# Side-chain changes in a nanobody designed against Gloeobacter Gll1955

The starting design is a 121-residue nanobody (VHH) that sits against a largely helical, glutamate-rich face of the Gloeobacter protein Gll1955.

Target sequence: MNAPPYSLAAKELANAEALQELIISLLVESLEEEQIDPEDIDLRQPLGSYGLSSVQALVLLGKLEKQVGFALSPTVLWNYPTIQALAGWLVEEIEAAAHRQEI

Starting nanobody: QVQLVESGGGLVQAGGSLRLSCAASGFTGEIVTEYWYRQAPGKEREWVAAIRVRSGGTRYADSVKGRFTISRDNAKNTVYLQMNSLKPEDTAVYYCNVLYKSPSGIYAVYWGQGTQVTVSA

All structures and binding outcomes here are computed from models of the complex, not measured. Residues are numbered sequentially along each chain, not by an antibody scheme.

The binder's CDR1 and CDR2 gather around target E21 and E39, its framework meets target N15 and E17, and its CDR3 reaches from target E12 and L22 to E29, K66 and Q67. Each mutant is made from, and compared with, the best design so far, called the parent.

## 1. L99Q/I106L

In CDR3, binder L99 rests against target E21 and L22, and I106 against target K66. The mutant's predicted grip on the target is far looser than before. It has no reliable pose. A polar glutamine may suit target L22 poorly, but the two changes cannot be separated here.

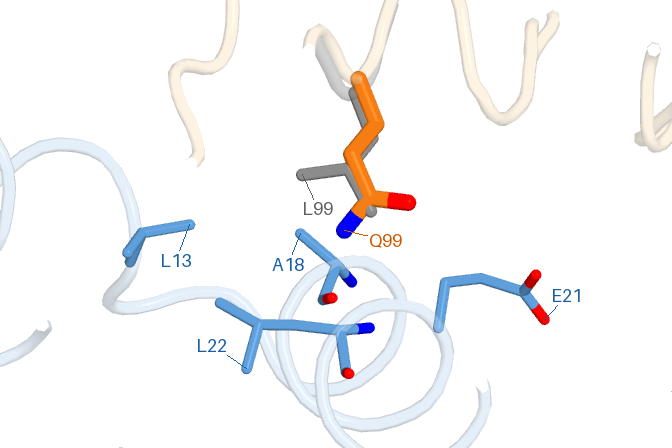
L99Q on the parent's pose near target A18, E21 and L22, with the old side chain gray, the new one orange and target residues blue. These views use one predicted model apiece and draw its polar contacts as dashes; the description keeps to bonds found in a majority of the models.

## 2. V109Y

Binder V109, in CDR3, touches target E12. The V109Y form is predicted to grip the target much less tightly. No dependable pose emerges, perhaps because the larger ring is hard to accommodate with the rest of the interface unchanged.

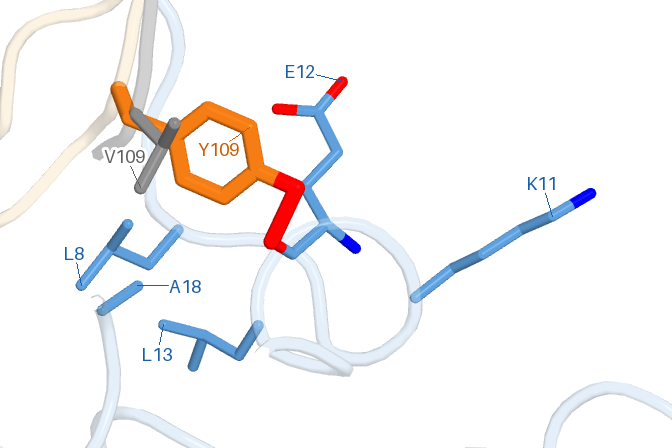
V109Y near target E12, L13 and A18.

## 3. R59T/I106T

Binder R59, in CDR2, forms a salt bridge with target E21, while I106 leans on target K66. This mutant's affinity is estimated to be far lower than the parent's. Its placement is uncertain. Losing the charge pair is a plausible cause, though I106T may contribute.

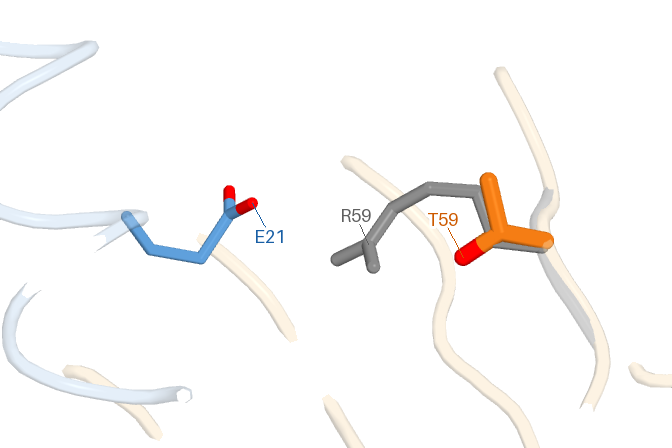
R59T on the parent's pose, with target E21.

## 4. R59N

Here only the arginine that pairs with target E21 is replaced. The mutant's modelled grip is far looser than before. It finds no convincing pose, which suggests that a short, neutral side chain cannot stand in for a long, positive one.

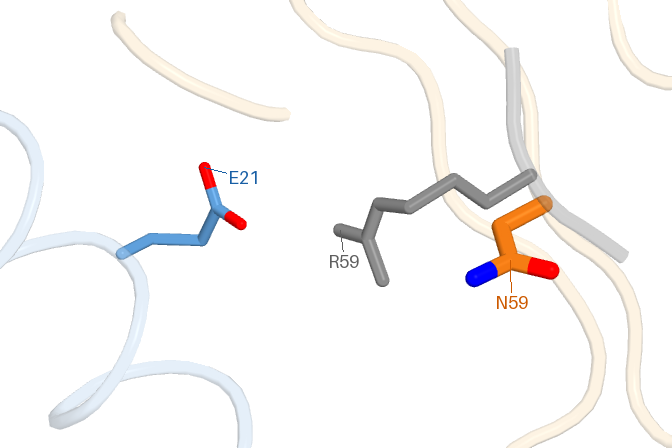
R59N beside target E21.

## 5. G57S/S104Y

Binder G57, in CDR2, only grazes target E39, and S104, in CDR3, has no lasting contact. This form is expected to grip the target much less tightly. No reliable pose results, and the parent's contacts do not explain why.

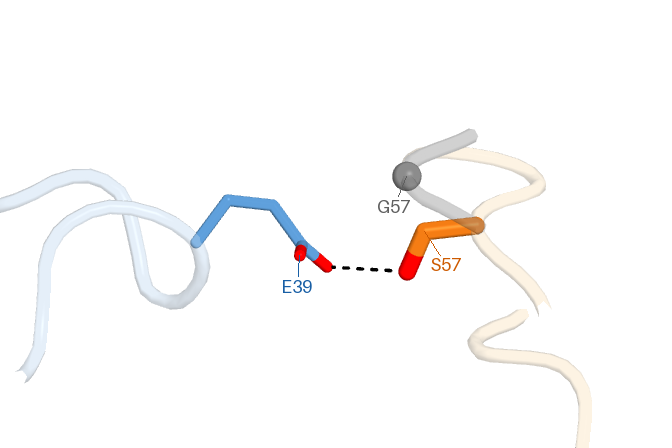
G57S beside target E39.

## 6. Y35W/V109Y

Binder Y35, in CDR1, just brushes target E17, A18 and E21, while V109 touches target E12. The mutant's affinity is estimated to be higher than the parent's, and it becomes the new parent.

The pose shifts. W35 lies against all three target residues and hydrogen-bonds to E17. Y109 contacts target A18 and L22 and bonds to the A18 backbone. Binder Y107 trades its hydrogen bond with the target S25 side chain for bonds to the S25 backbone and E29, and stops resting against Q67.

Only Y35W distinguishes this design from mutant 2, so tryptophan makes the difference when Y109 is present. Its broader ring probably covers helix surface that tyrosine hardly reaches.

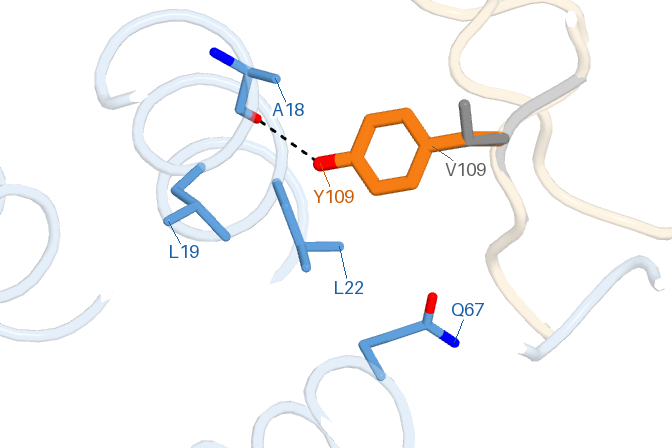
V109Y, with the old binder laid onto the new pose, near target A18, L22 and Q67.

## 7. G57P/R59F

Binder G57 skims target E39, and R59 now forms salt bridges with both target E17 and E21. The predicted grip is far looser than before. The mutant cannot be placed with confidence. Phenylalanine offers the glutamates no charge and proline may distort CDR2, so either could be responsible.

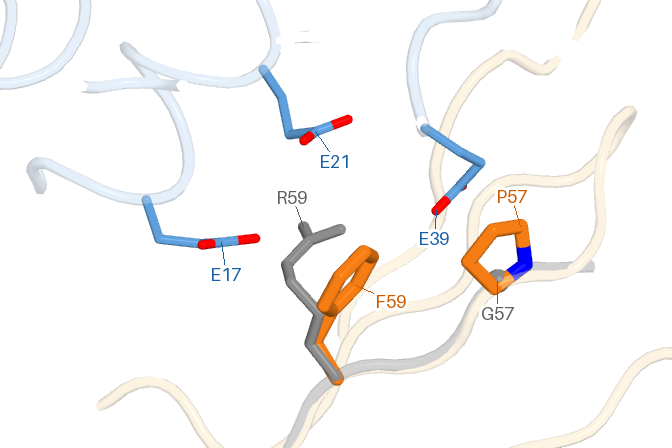
G57P and R59F on the parent's pose, with target E17, E21 and E39.

## 8. I106L

In this parent, binder I106 makes no persistent contact with the target. The I106L form is predicted to grip about as tightly, and the parent is kept. Leucine makes no lasting contact either. This casts suspicion on L99Q in mutant 1, although the parent there was different.

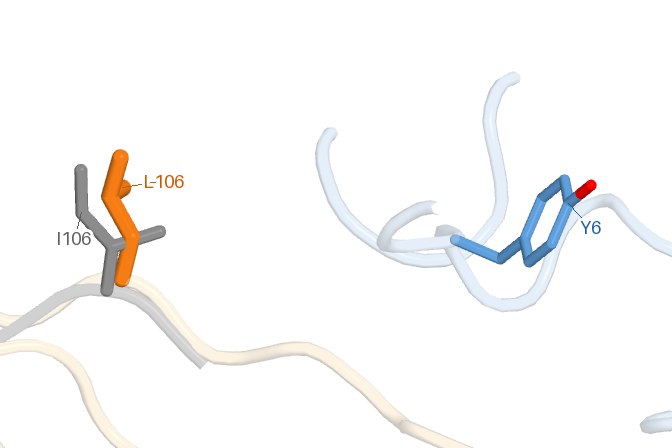
I106L with target Y6.

## 9. R52L

Binder R52, in CDR2, forms salt bridges with target E21 and E39 and lies against P38 and E39. The mutant's estimated affinity is far below the parent's. No trustworthy pose remains. Leucine can offer nonpolar contact but no charge, which these glutamates appear to need.

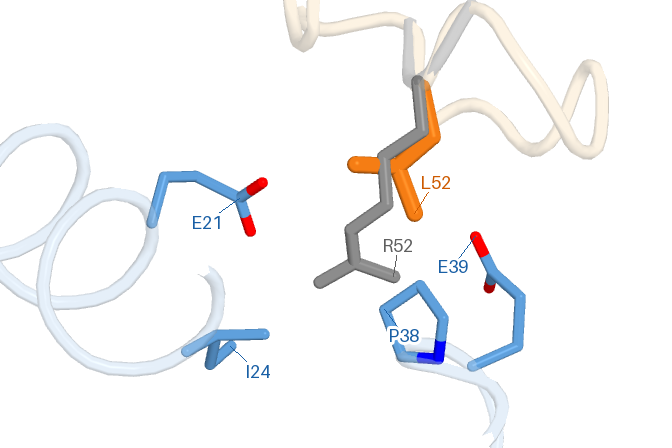
R52L on the parent's pose, among target E21, I24, P38 and E39.

## 10. R59K/Y109F

Binder R59 pairs with target E17 and E21, while Y109 contacts target A18 and L22 and bonds to the A18 backbone. The modelled grip is looser than before. K59 pairs only with E17, and F109 keeps the nonpolar contacts but lacks the hydrogen bond. Either loss could account for the decline.

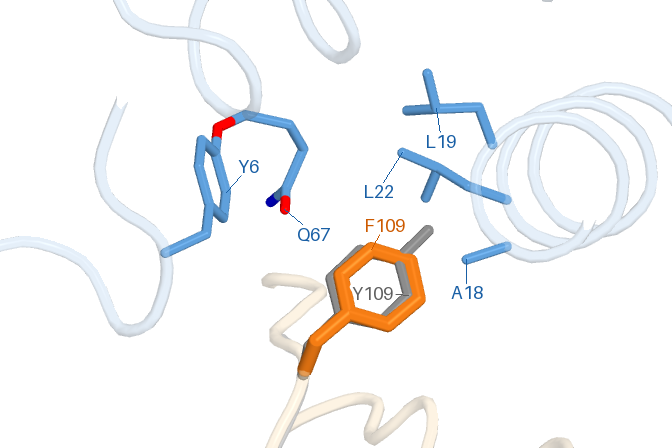
Y109F near target A18, L19 and L22.

## 11. R59K/Y110N

Binder R59 bridges target E17 and E21, and Y110, in CDR3, rests on target P5. This form is expected to grip less tightly than the parent. N110 has no stable contact, and K59 again pairs with E17 but not E21. Arginine's broad charged group may span the glutamates better than lysine's single amine, though neither lysine mutant isolates that change.

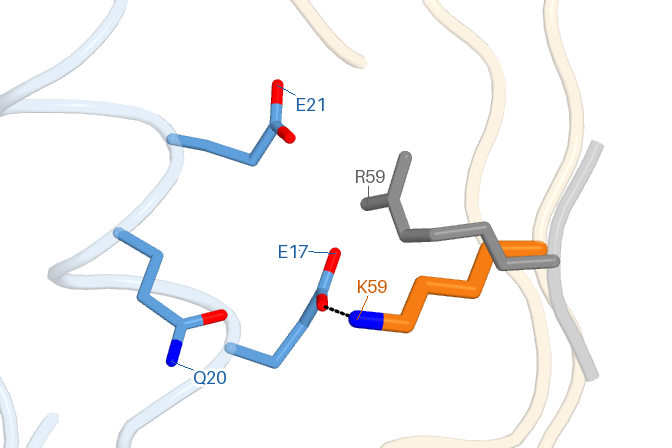
R59K near target E17, Q20 and E21.

## 12. T33V

Binder T33, in CDR1, touches target E21 and hydrogen-bonds to it. The mutant's affinity is estimated to be close to that of the parent, which stays. The similarly shaped valine keeps the contact without the bond, and binder Y107 loses its bond to the target S25 backbone. Neither bond seems essential.

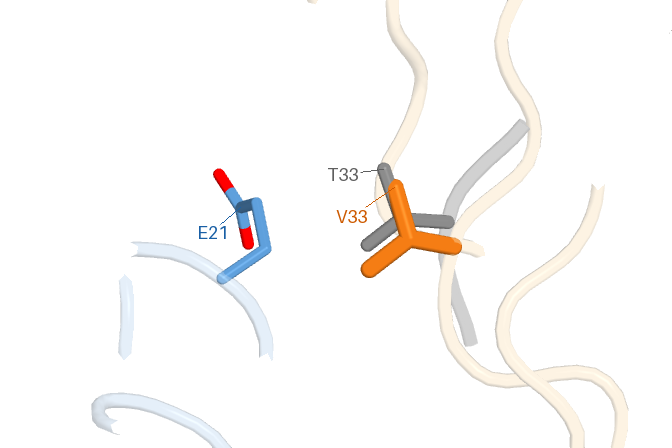
T33V beside target E21.

## 13. R59D

Aspartate replaces the binder arginine that pairs with target E17 and E21. The predicted grip is far looser than before. No credible pose is found, as might be expected when a negative charge faces glutamates.

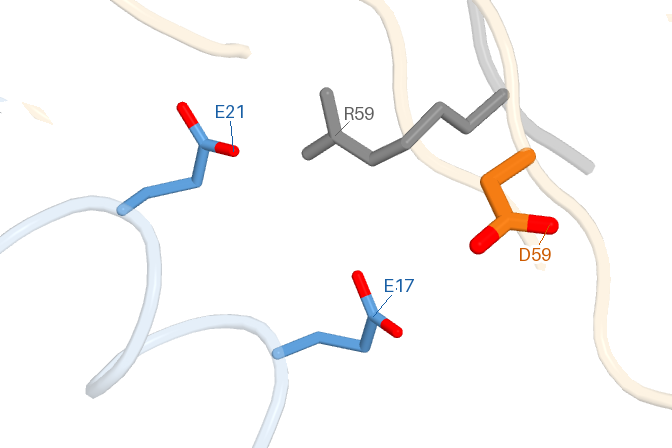
R59D on its own, with target E17 and E21.

## 14. Y109N

Binder Y109 lies against target A18 and L22, with a hydrogen bond to the A18 backbone. The Y109N form is predicted to grip the target more tightly, and it becomes the parent.

The pose shifts again. N109 still touches A18 and now hydrogen-bonds to target N15, in a loop. Binder Y107 regains its bond to the target S25 side chain and its close contact with Q67, giving up its bonds to the S25 backbone and E29. Binder W35 loses its bond to target E17. The compact amide may supply a polar contact while leaving CDR3 room to settle.

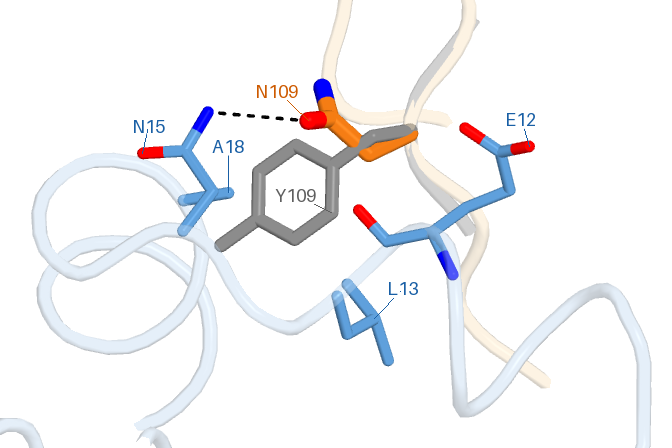
Y109N, with the old binder laid onto the new pose, near target L13, N15 and A18.

## 15. R52V/S55R

Binder R52 pairs with target E21 and E39 and touches P38, while S55 contacts and hydrogen-bonds to target E39. The mutant's estimated affinity is far lower than the parent's. Its pose is unresolved. Arginine at 55 apparently cannot make up for arginine at 52, and may itself be disruptive.

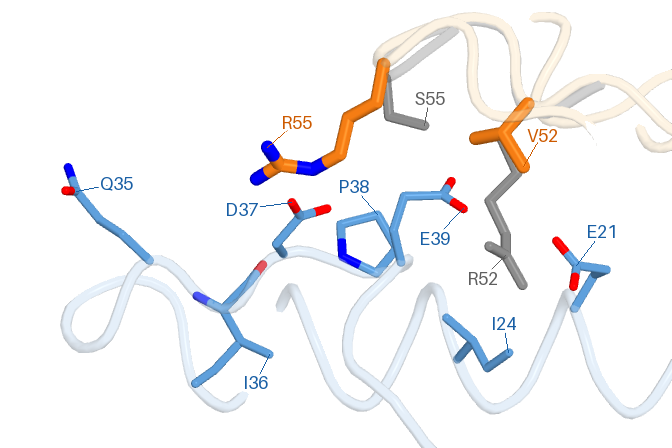
R52V and S55R on the parent's pose, near target E21, D37, P38 and E39.

## 16. Y107F

Binder Y107 nestles among target L22, S25, L26 and Q67, bonding to S25 and, through a backbone hydrogen bond, to Q67. The mutant's predicted grip is about the same as before, so the parent stands. F107 retains everything except the S25 bond, suggesting that the ring matters more than its hydroxyl.

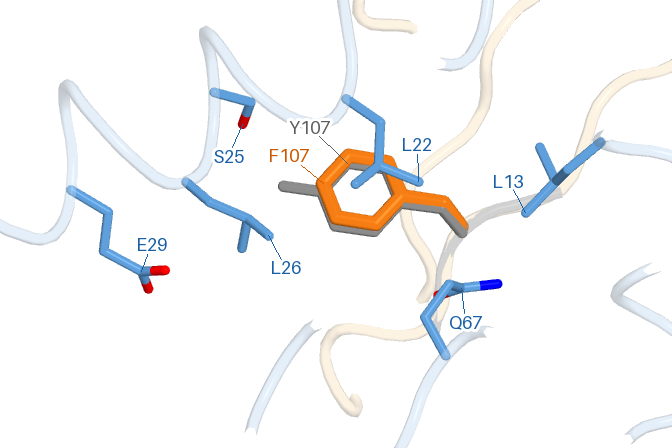
Y107F among target L22, S25, L26 and Q67.

## The final design and what the target favors

The best design is mutant 14, which carries Y35W/V109N relative to the start. Its predicted binding is far stronger than the starting design's, and its modelled interface is moderately confident.

Final nanobody: QVQLVESGGGLVQAGGSLRLSCAASGFTGEIVTEWWYRQAPGKEREWVAAIRVRSGGTRYADSVKGRFTISRDNAKNTVYLQMNSLKPEDTAVYYCNVLYKSPSGIYANYWGQGTQVTVSA

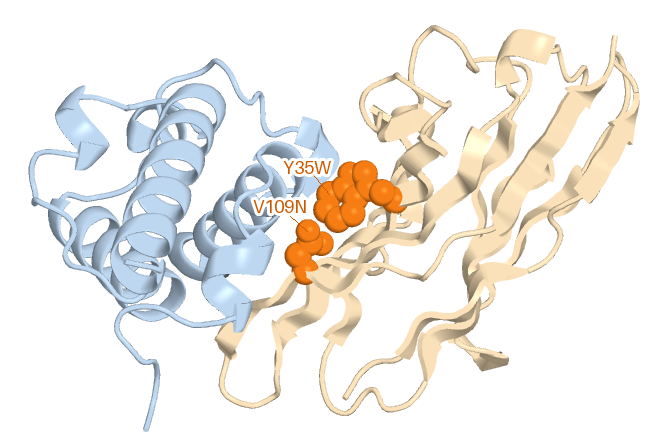
The final complex, with the target pale blue, the binder pale orange and the side chains changed from the start as orange spheres.

The predictions favor arginines at binder positions 52 and 59, facing target E17, E21 and E39. They also favor tryptophan at 35 across target E17, A18 and E21, together with a small amide at 109 that reaches target N15. An aromatic ring at 107, either tyrosine or phenylalanine, suits the patch around target L22 and L26. Binder L99 against target L22, S55 at E39 and K101 paired with E29 persist throughout, but are not tested individually.

Conservative swaps at binder positions 33 and 106 appear tolerated. The predictions argue against removing or reversing the charge at 52 or 59, and against tyrosine at 109 without W35. Lysine at 59, glutamine at 99 and replacements of G57 also look unfavorable, though each appears only alongside another change.